The starting design was a 92-residue minibinder directed at the UPF0235 protein GX298_08445 from Planctomycetota, and it lay against the target's strands and adjoining loops.

Target sequence: MSKRADKTADTSEVSPVPFARFTVKVVPGSSRTQCCGVHDGMMRIRLAAPPEKGKANKALIAYLAGLLSVKKNAVRILSGQAAPIKQIVVEGLDDATVTACLDRATS

Starting binder sequence: GEEEKEEKKKELKKLLKKIKNDPKDLKEVVNAIDDIEKEDIIDILREFKFSEEILRYLRIFIYFYLPGYSFIGPKLSKKERKEIFLDYLDQQ

The predicted pose of the binder on its target:
């Protein structure tokens, strides 16, 4: 009986995990967070968050993670932490899946 | 040529042997792979063992930097994607 319970990362899996990258533009929101559709090649997201900068980013990550059914640590802001236009990466989903989910969430 | 391609792969392997548990160690790797094909980069990376933390950064880098993916957003050049990732590493 061989044991394969090693939790150490396997380097053979460097590439097979799907990822998606997309650009969001955070716009002034109402009392709720919602996807507003793709405009100028960016997903516009109305974000209901306190004015403190760190809280807005945390709210955005939580919203996207919930919408995409992934853990919060699978959603990362690669750029634009202090700007309305942000580059987002999502681990565990491919571009087609994310695009479909964002499209369904729009309205 | 083929000899120049093999020299670049050899250089990449030397850099990968030096990686510790600091994501900033990946900055030299990012700069060394400019002219190496995606499949070759992946094959080389499979020869090494990395911590789970380093693997997460490598997965993002491979996906974000290398060709063959699509996304919602303005098209970013290879140079722009590389600079975004290097800046991300600096924030860590």
């Amino acid at each position: 009986m061989s044991k394969r319970a090693d939790k150490t990362a396997d380097t053979s899996e460097v590439s097979p995990v799907p990822f998606a990258r997309f650009t969001v533009k955070v716009v002034p929101g109402s009392s709720r967070t919602q996807c507003c559709g793709v405009h100028d090649g960016m997903m516009r997201i109305r974000l209901a968050a306190p004015p403190e900068k760190g809280k807005a980013n945390k709210a955005l990550i939580a919203y996207l993670a919930g919408l995409l059914s992934v853990k919060k640590n699978a959603v990362r802001i690669l750029s634009g932490q202090a700007a309305p236009i942000k580059q987002i990466v999502v681990e565990g989903l491919d571009d087609a899946t994310v695009t479909a989910c964002l499209d369904r969430a729009t309205s | 040529g083929e000899e120049e391609k093999e020299e670049k792969k050899k250089e990449l392997k030397k850099l990968l042997k030096k990686i510790k548990n600091d994501p900033k160690d990946l900055k030299e790797v990012v700069n060394a792979i400019d002219d190496i094909e995606k499949e070759d980069i992946i094959d080389i990376l499979r020869e090494f063992k990395f911590s789970e933390e380093i693997l997460r950064y490598l997965r993002i880098f491979i996906y974000f930097y290398l060709p063959g993916y699509s996304f919602i957003g303005p098209k970013l050049s290879k140079k722009e994607r590389k600079e975004i990732f290097l800046d991300y590493l600096d924030q860590q």

The binder's fourth helix laid Arg59, Ile60, Tyr63 and Phe64 across a target surface that included Phe19, Arg21 and Leu78. The following loop made backbone hydrogen bonds with target Thr23 and Gly41, and the fifth helix also met target Leu78. All structures and binding outcomes described here were computed, and experiments might show otherwise. Each mutant was compared with the template, meaning the best design up to that point.

The first edit, Y88L, replaced a fifth-helix tyrosine that rested on target Leu78. Its predicted consequence was that binding worsened. The mutant could not be placed reliably on the target, so its contacts were unknown, but leucine may have lacked the reach of the aromatic ring.

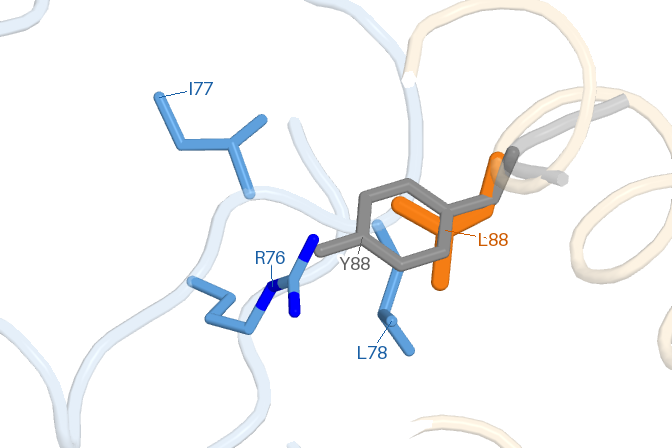
Y88L beside target Arg76, Ile77 and Leu78, with the old side chain in gray, the new one in orange and target residues in blue. These views use one predicted model apiece and draw its polar contacts as dashes; the text follows the consensus of the predictions, so the two can differ.

R59L changed a fourth-helix arginine that lay against target Val14, Val17 and Phe19. This mutant behaved in the model as a compromised binder. No trustworthy arrangement emerged; possibly the shorter, branched leucine could not span the patch that arginine had covered.

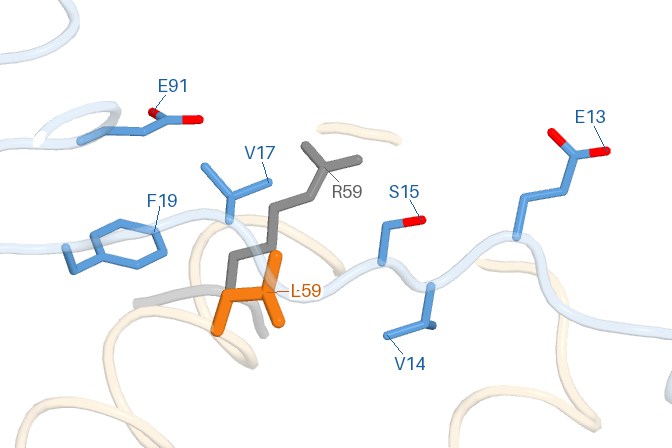
R59L with target Val14, Val17, Phe19 and Glu91.

Y63F removed the hydroxyl from a tyrosine that touched target Phe19 and Ala20 and hydrogen-bonded to Asp95 and the Phe19 backbone. The edit made for an essentially unchanged binder in the prediction. Phenylalanine kept the packing and added target Arg21, while both hydrogen bonds disappeared, as did the links from binder Arg56 to target Asn73 and Glu91. The ring apparently mattered more than its hydroxyl.

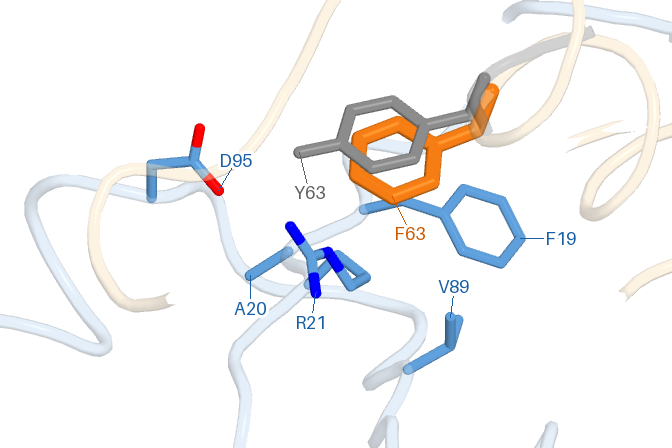
Y63F among target Phe19, Ala20, Arg21 and Asp95.

F71W enlarged a binder loop residue that leaned on target Arg21. In this mutant, the modelled interaction was preserved. Tryptophan met the same arginine, suggesting that the extra ring surface found little use.

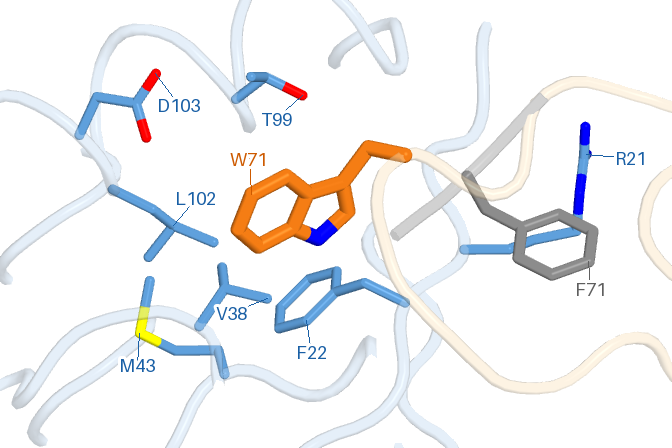
F71W near target Arg21, Phe22 and Thr99.

I72L altered the adjacent loop residue, which touched target Val38 and Thr99 and paired its backbone with Thr23. With this edit, the expected affinity held steady. Leucine traded Thr99 for target Phe22 but retained Val38 and the backbone bond, which probably made the branching of the side chain unimportant.

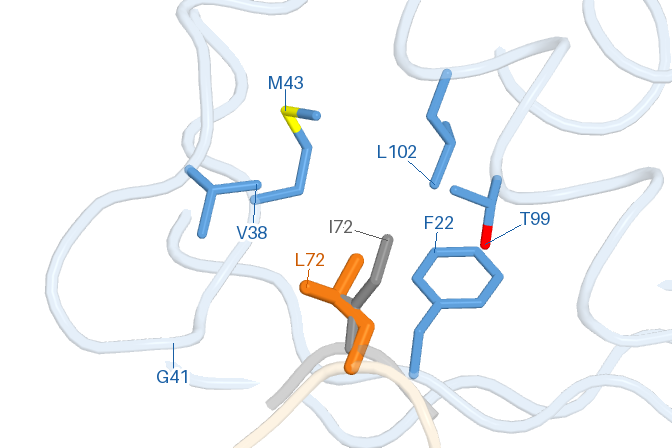
I72L with target Phe22, Val38 and Thr99.

I84V shortened a fifth-helix residue in contact with target Leu78 and Ser79. The mutant seemed, by prediction, to bind less strongly than the template. Its position on the target was uncertain, although the result suggested that packing here was sensitive to the loss of even one carbon.

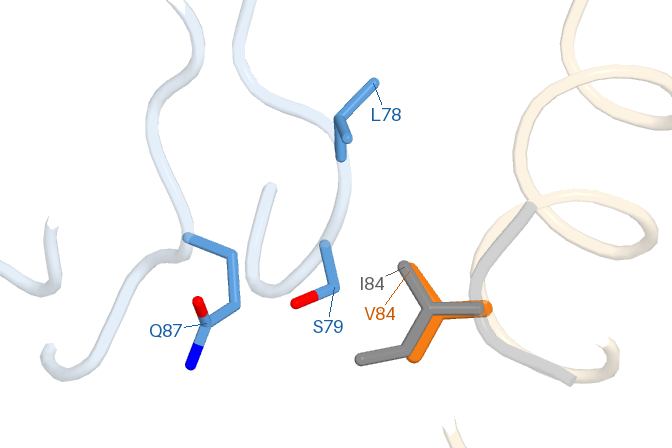
I84V beside target Leu78, Ser79 and Gln87.

L76A trimmed a loop leucine that only grazed target Arg21 and Gln87. The computed result was weaker binding, with no dependable placement of the binder. Such light contacts did not explain the loss; the leucine may have helped to shape its own loop.

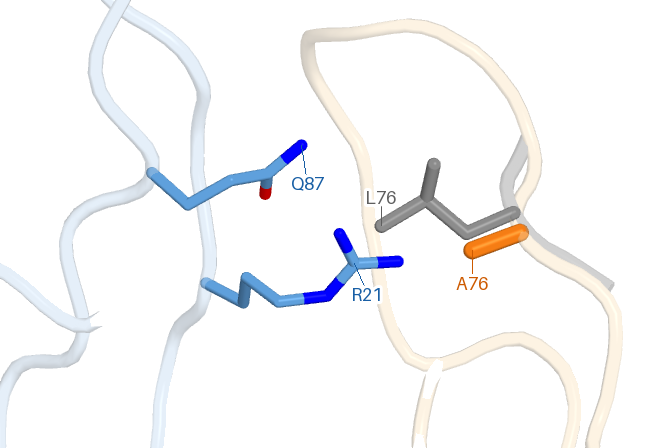
L76A near target Arg21 and Gln87.

E52F was next combined with Y63F. Binder Glu52, in the fourth helix, scarcely reached target Ala9, while Tyr63 engaged target Phe19, Ala20 and Asp95. The pair behaved in the model as roughly equivalent to the template. Phe52 lay against target Lys7 and Ala9, backbone bonds formed to both, and Phe63 packed as it had in the single mutant. Binder Leu45 left target Val14, so gains and losses may have balanced.

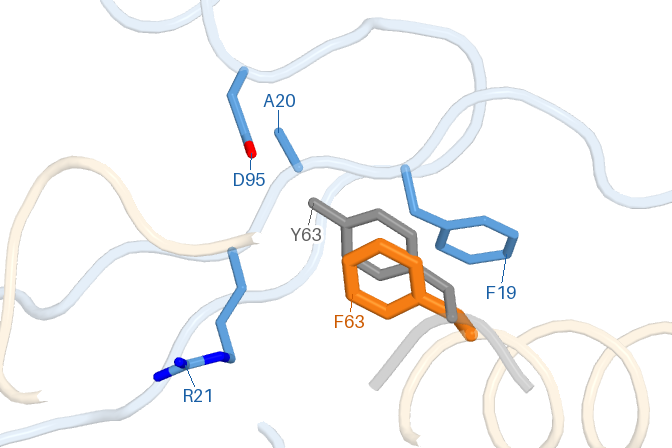
The Y63F edit of the double mutant, with target Phe19, Ala20, Arg21 and Asp95.

F71D put an acid in place of the ring that rested on target Arg21. This made for a binder of about the same predicted strength. Aspartate formed a salt bridge with Arg21 and bonded through its backbone to target Asp95, while target Glu91 switched partners from binder Arg56 to Arg59. Charge pairing perhaps only replaced what the ring had supplied.

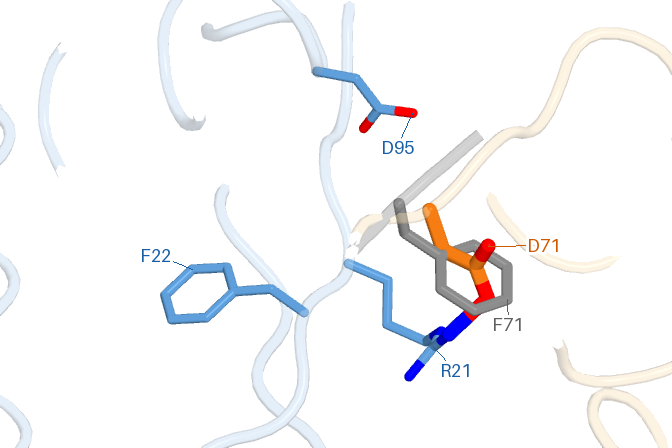
F71D with target Arg21, Phe22 and Asp95.

L76I exchanged the loop leucine at the fringe of target Arg21 and Gln87 for its isomer. The computed interaction was maintained. Isoleucine settled against Gln87, and the contrast with alanine suggested that hydrophobic bulk mattered here more than exact shape.

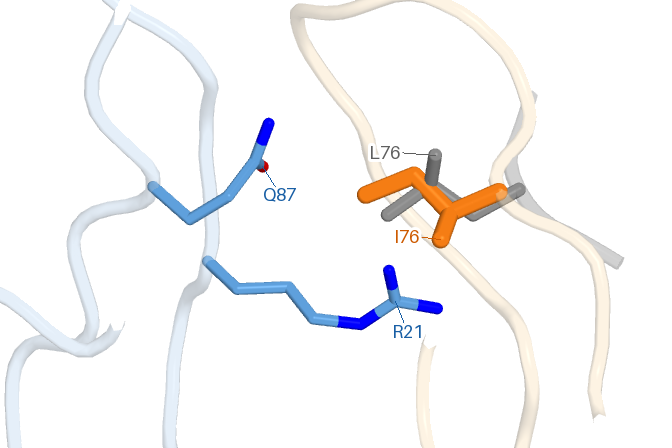
L76I beside target Arg21 and Gln87.

S70N and I72Y together changed a serine that brushed target Asp95 and the isoleucine on target Val38 and Thr99. With both edits, the expected affinity stayed about level. Asn70 touched target Arg21 and hydrogen-bonded to Thr23. Tyr72 kept its backbone pairing, contacted target Phe22, Val38, Met43 and Leu102, and bonded to Asp103. The contacts did not explain why this richer network brought no clear benefit.

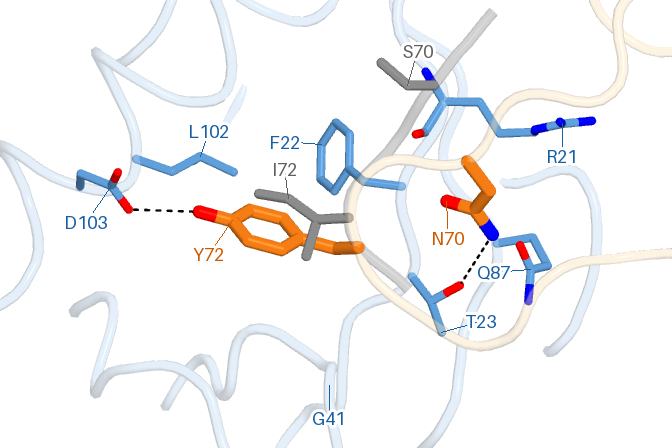
S70N and I72Y among target Arg21, Phe22, Thr23, Leu102 and Asp103.

F71T substituted a small polar residue for the ring on target Arg21. The mutant appeared in the model to bind about as strongly as the template. Threonine touched target Asp95 and hydrogen-bonded to Thr99, further evidence that this position did not require an aromatic side chain.

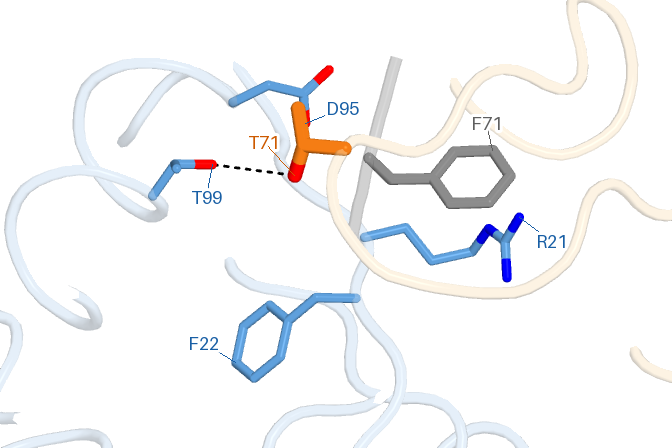
F71T near target Arg21, Asp95 and Thr99.

F71P replaced the same phenylalanine on target Arg21 with proline. The predicted consequence was that binding improved, and this mutant became the template. Pro71 rested on target Asp95, while binder Ser70 now touched target Arg21 and bonded to its backbone. Since tryptophan, aspartate and threonine had all been neutral, proline probably helped by restricting the loop to a suitable conformation.

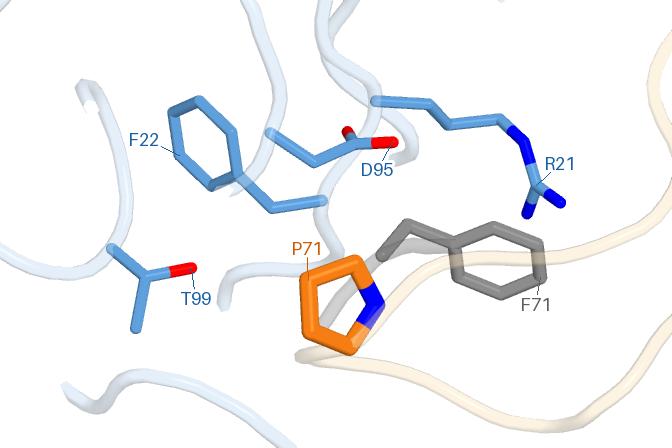
F71P with target Arg21, Phe22, Asp95 and Thr99.

R59Y changed an arginine that, in this template, touched target Phe19 and formed a salt bridge with Glu91. The mutant behaved as a poorer binder in the prediction. Tyrosine spread over target Val14, Ser15, Pro16 and Phe19, but this apparently did not repay the loss of the salt bridge and of the contact between binder Tyr63 and target Ala20.

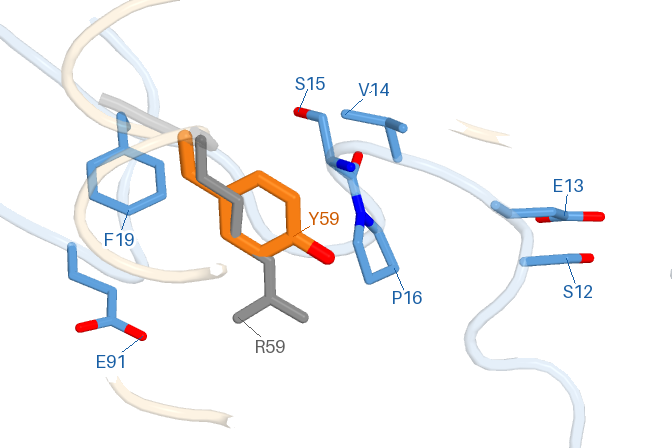
R59Y among target Val14, Ser15, Pro16, Phe19 and Glu91.

R59Y was then paired with F64W, altering both that arginine and a fourth-helix phenylalanine on target Arg21 and Leu78. The pair made for a far better predicted binder, and both edits joined F71P in the template. Tyr59 lay on target Pro16 and Phe19, Trp64 kept the old partners and reached target Gln87, and the backbone of binder Leu66 bonded to Arg21. Because R59Y alone had been harmful, the gain pointed to the larger indole, perhaps through fuller coverage of the strands. F64W was not examined without Tyr59, however, so the two may have cooperated.

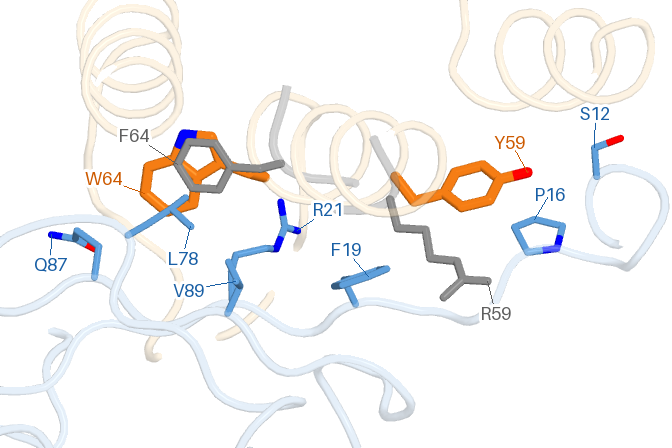
R59Y and F64W with target Pro16, Phe19, Arg21, Leu78 and Gln87.

L55M and Y63L both fell in the fourth helix, where Leu55 then had no persistent target contact and Tyr63 lay on target Pro18 and Phe19. In this mutant, the modelled interaction was greatly weakened. Met55 found no stable partner, Leu63 kept Phe19 and a backbone bond to target Arg21 but lost Pro18, and binder Leu76 left target Gln87. Removal of the ring was a plausible cause, given the earlier tolerance of phenylalanine, but neither edit was isolated.

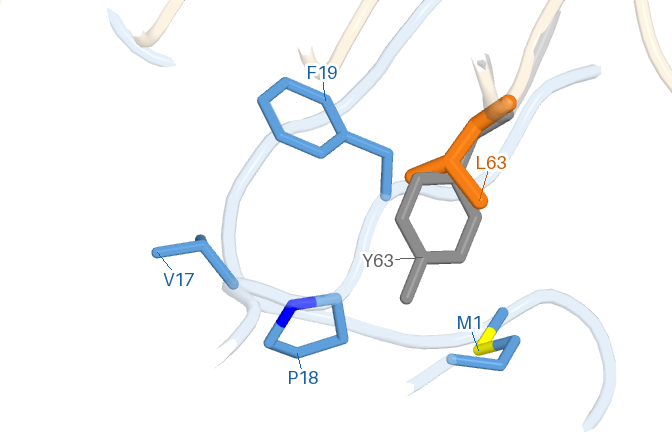
The Y63L edit of the double mutant, beside target Val17, Pro18 and Phe19.

E37P changed a binder loop glutamate that had no lasting contact with the target. With this edit, the expected affinity rose, and it was carried into the template. Proline likewise stayed clear of the interface, but the binder shifted: Lys49 met target Ser12 and Glu13, and Phe50 paired its backbone with Ser12. The contacts from Tyr63 to target Pro18, Trp64 to Gln87 and Leu66 to Arg21 were lost. The benefit was presumably indirect, perhaps arising from a stiffer loop.

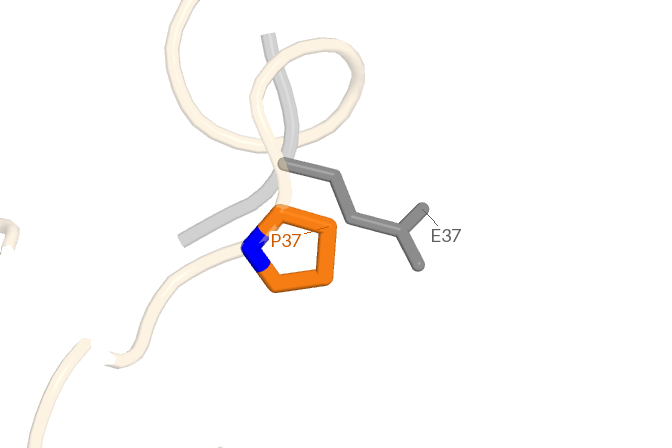
E37P, with the old binder laid onto the new pose and no target residue close enough to be drawn.

P67D and S70E introduced two acids into the loop facing target Arg21, which Pro67 skimmed and Ser70 rested against. The mutant seemed, by prediction, to bind far less strongly than the template. Asp67 remained at the margin, while Glu70 touched target Arg21 and Phe22 and hydrogen-bonded to Thr23. The binder shifted, losing the contacts of Phe50 with target Ser12 and Val14 and of Lys49 with Glu13. Either greater loop flexibility or the added charge could have been responsible.

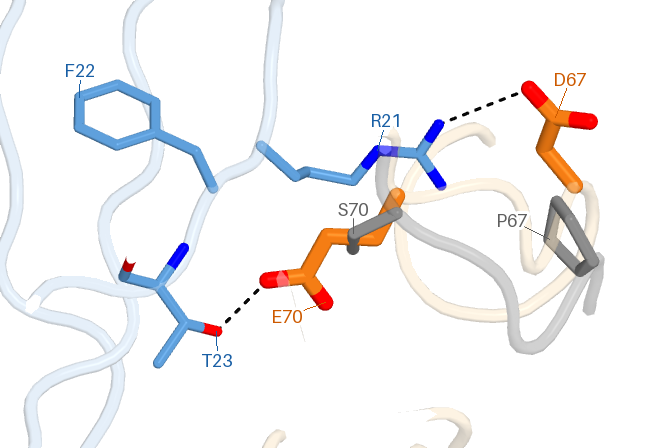
P67D and S70E near target Arg21, Phe22 and Thr23.

The best design overall therefore carried E37P, R59Y, F64W and F71P. Its interface was modelled with confidence, and its predicted binding was far better than that of the starting design.

Final binder sequence: GEEEKEEKKKELKKLLKKIKNDPKDLKEVVNAIDDIPKEDIIDILREFKFSEEILRYLYIFIYWYLPGYSPIGPKLSKKERKEIFLDYLDQQ

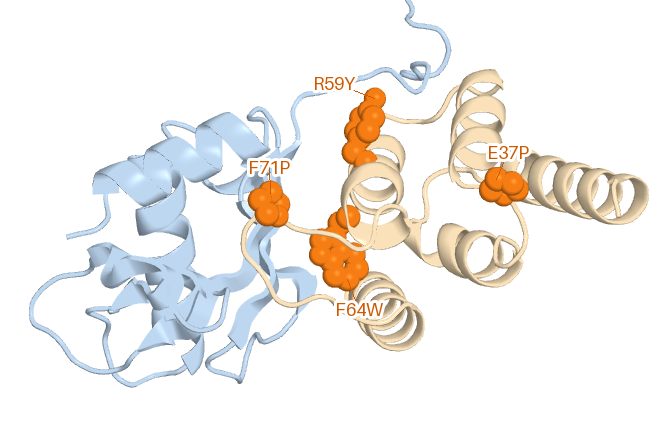
The whole final complex, with the target in pale blue, the binder in pale orange and the side chains changed by E37P, R59Y, F64W and F71P as orange spheres.

Taken together, the predictions favored a binder helix that covered target Val17, Phe19, Arg21, Leu78 and Val89 with large, mostly aromatic side chains: Ile60, a ring at position 63, and Trp64 together with Tyr59. Without Trp64, arginine was preferred to leucine or tyrosine at position 59. Binder Ile84 and Tyr88 completed the cover of target Leu78, and position 76 did best with a bulky aliphatic residue. Around this core, binder Arg56 paired with target Glu91, and the backbones of binder Phe50, Ile72 and Gly73 bonded to target Ser12, Thr23 and Gly41, respectively. Proline was favored at binder loop positions 37 and 71, whereas extra side-chain contacts at positions 70 to 72 offered little by themselves. The predictions argued against smaller side chains at binder positions 76, 84 and 88, against L55M combined with Y63L, and against paired acids at positions 67 and 70.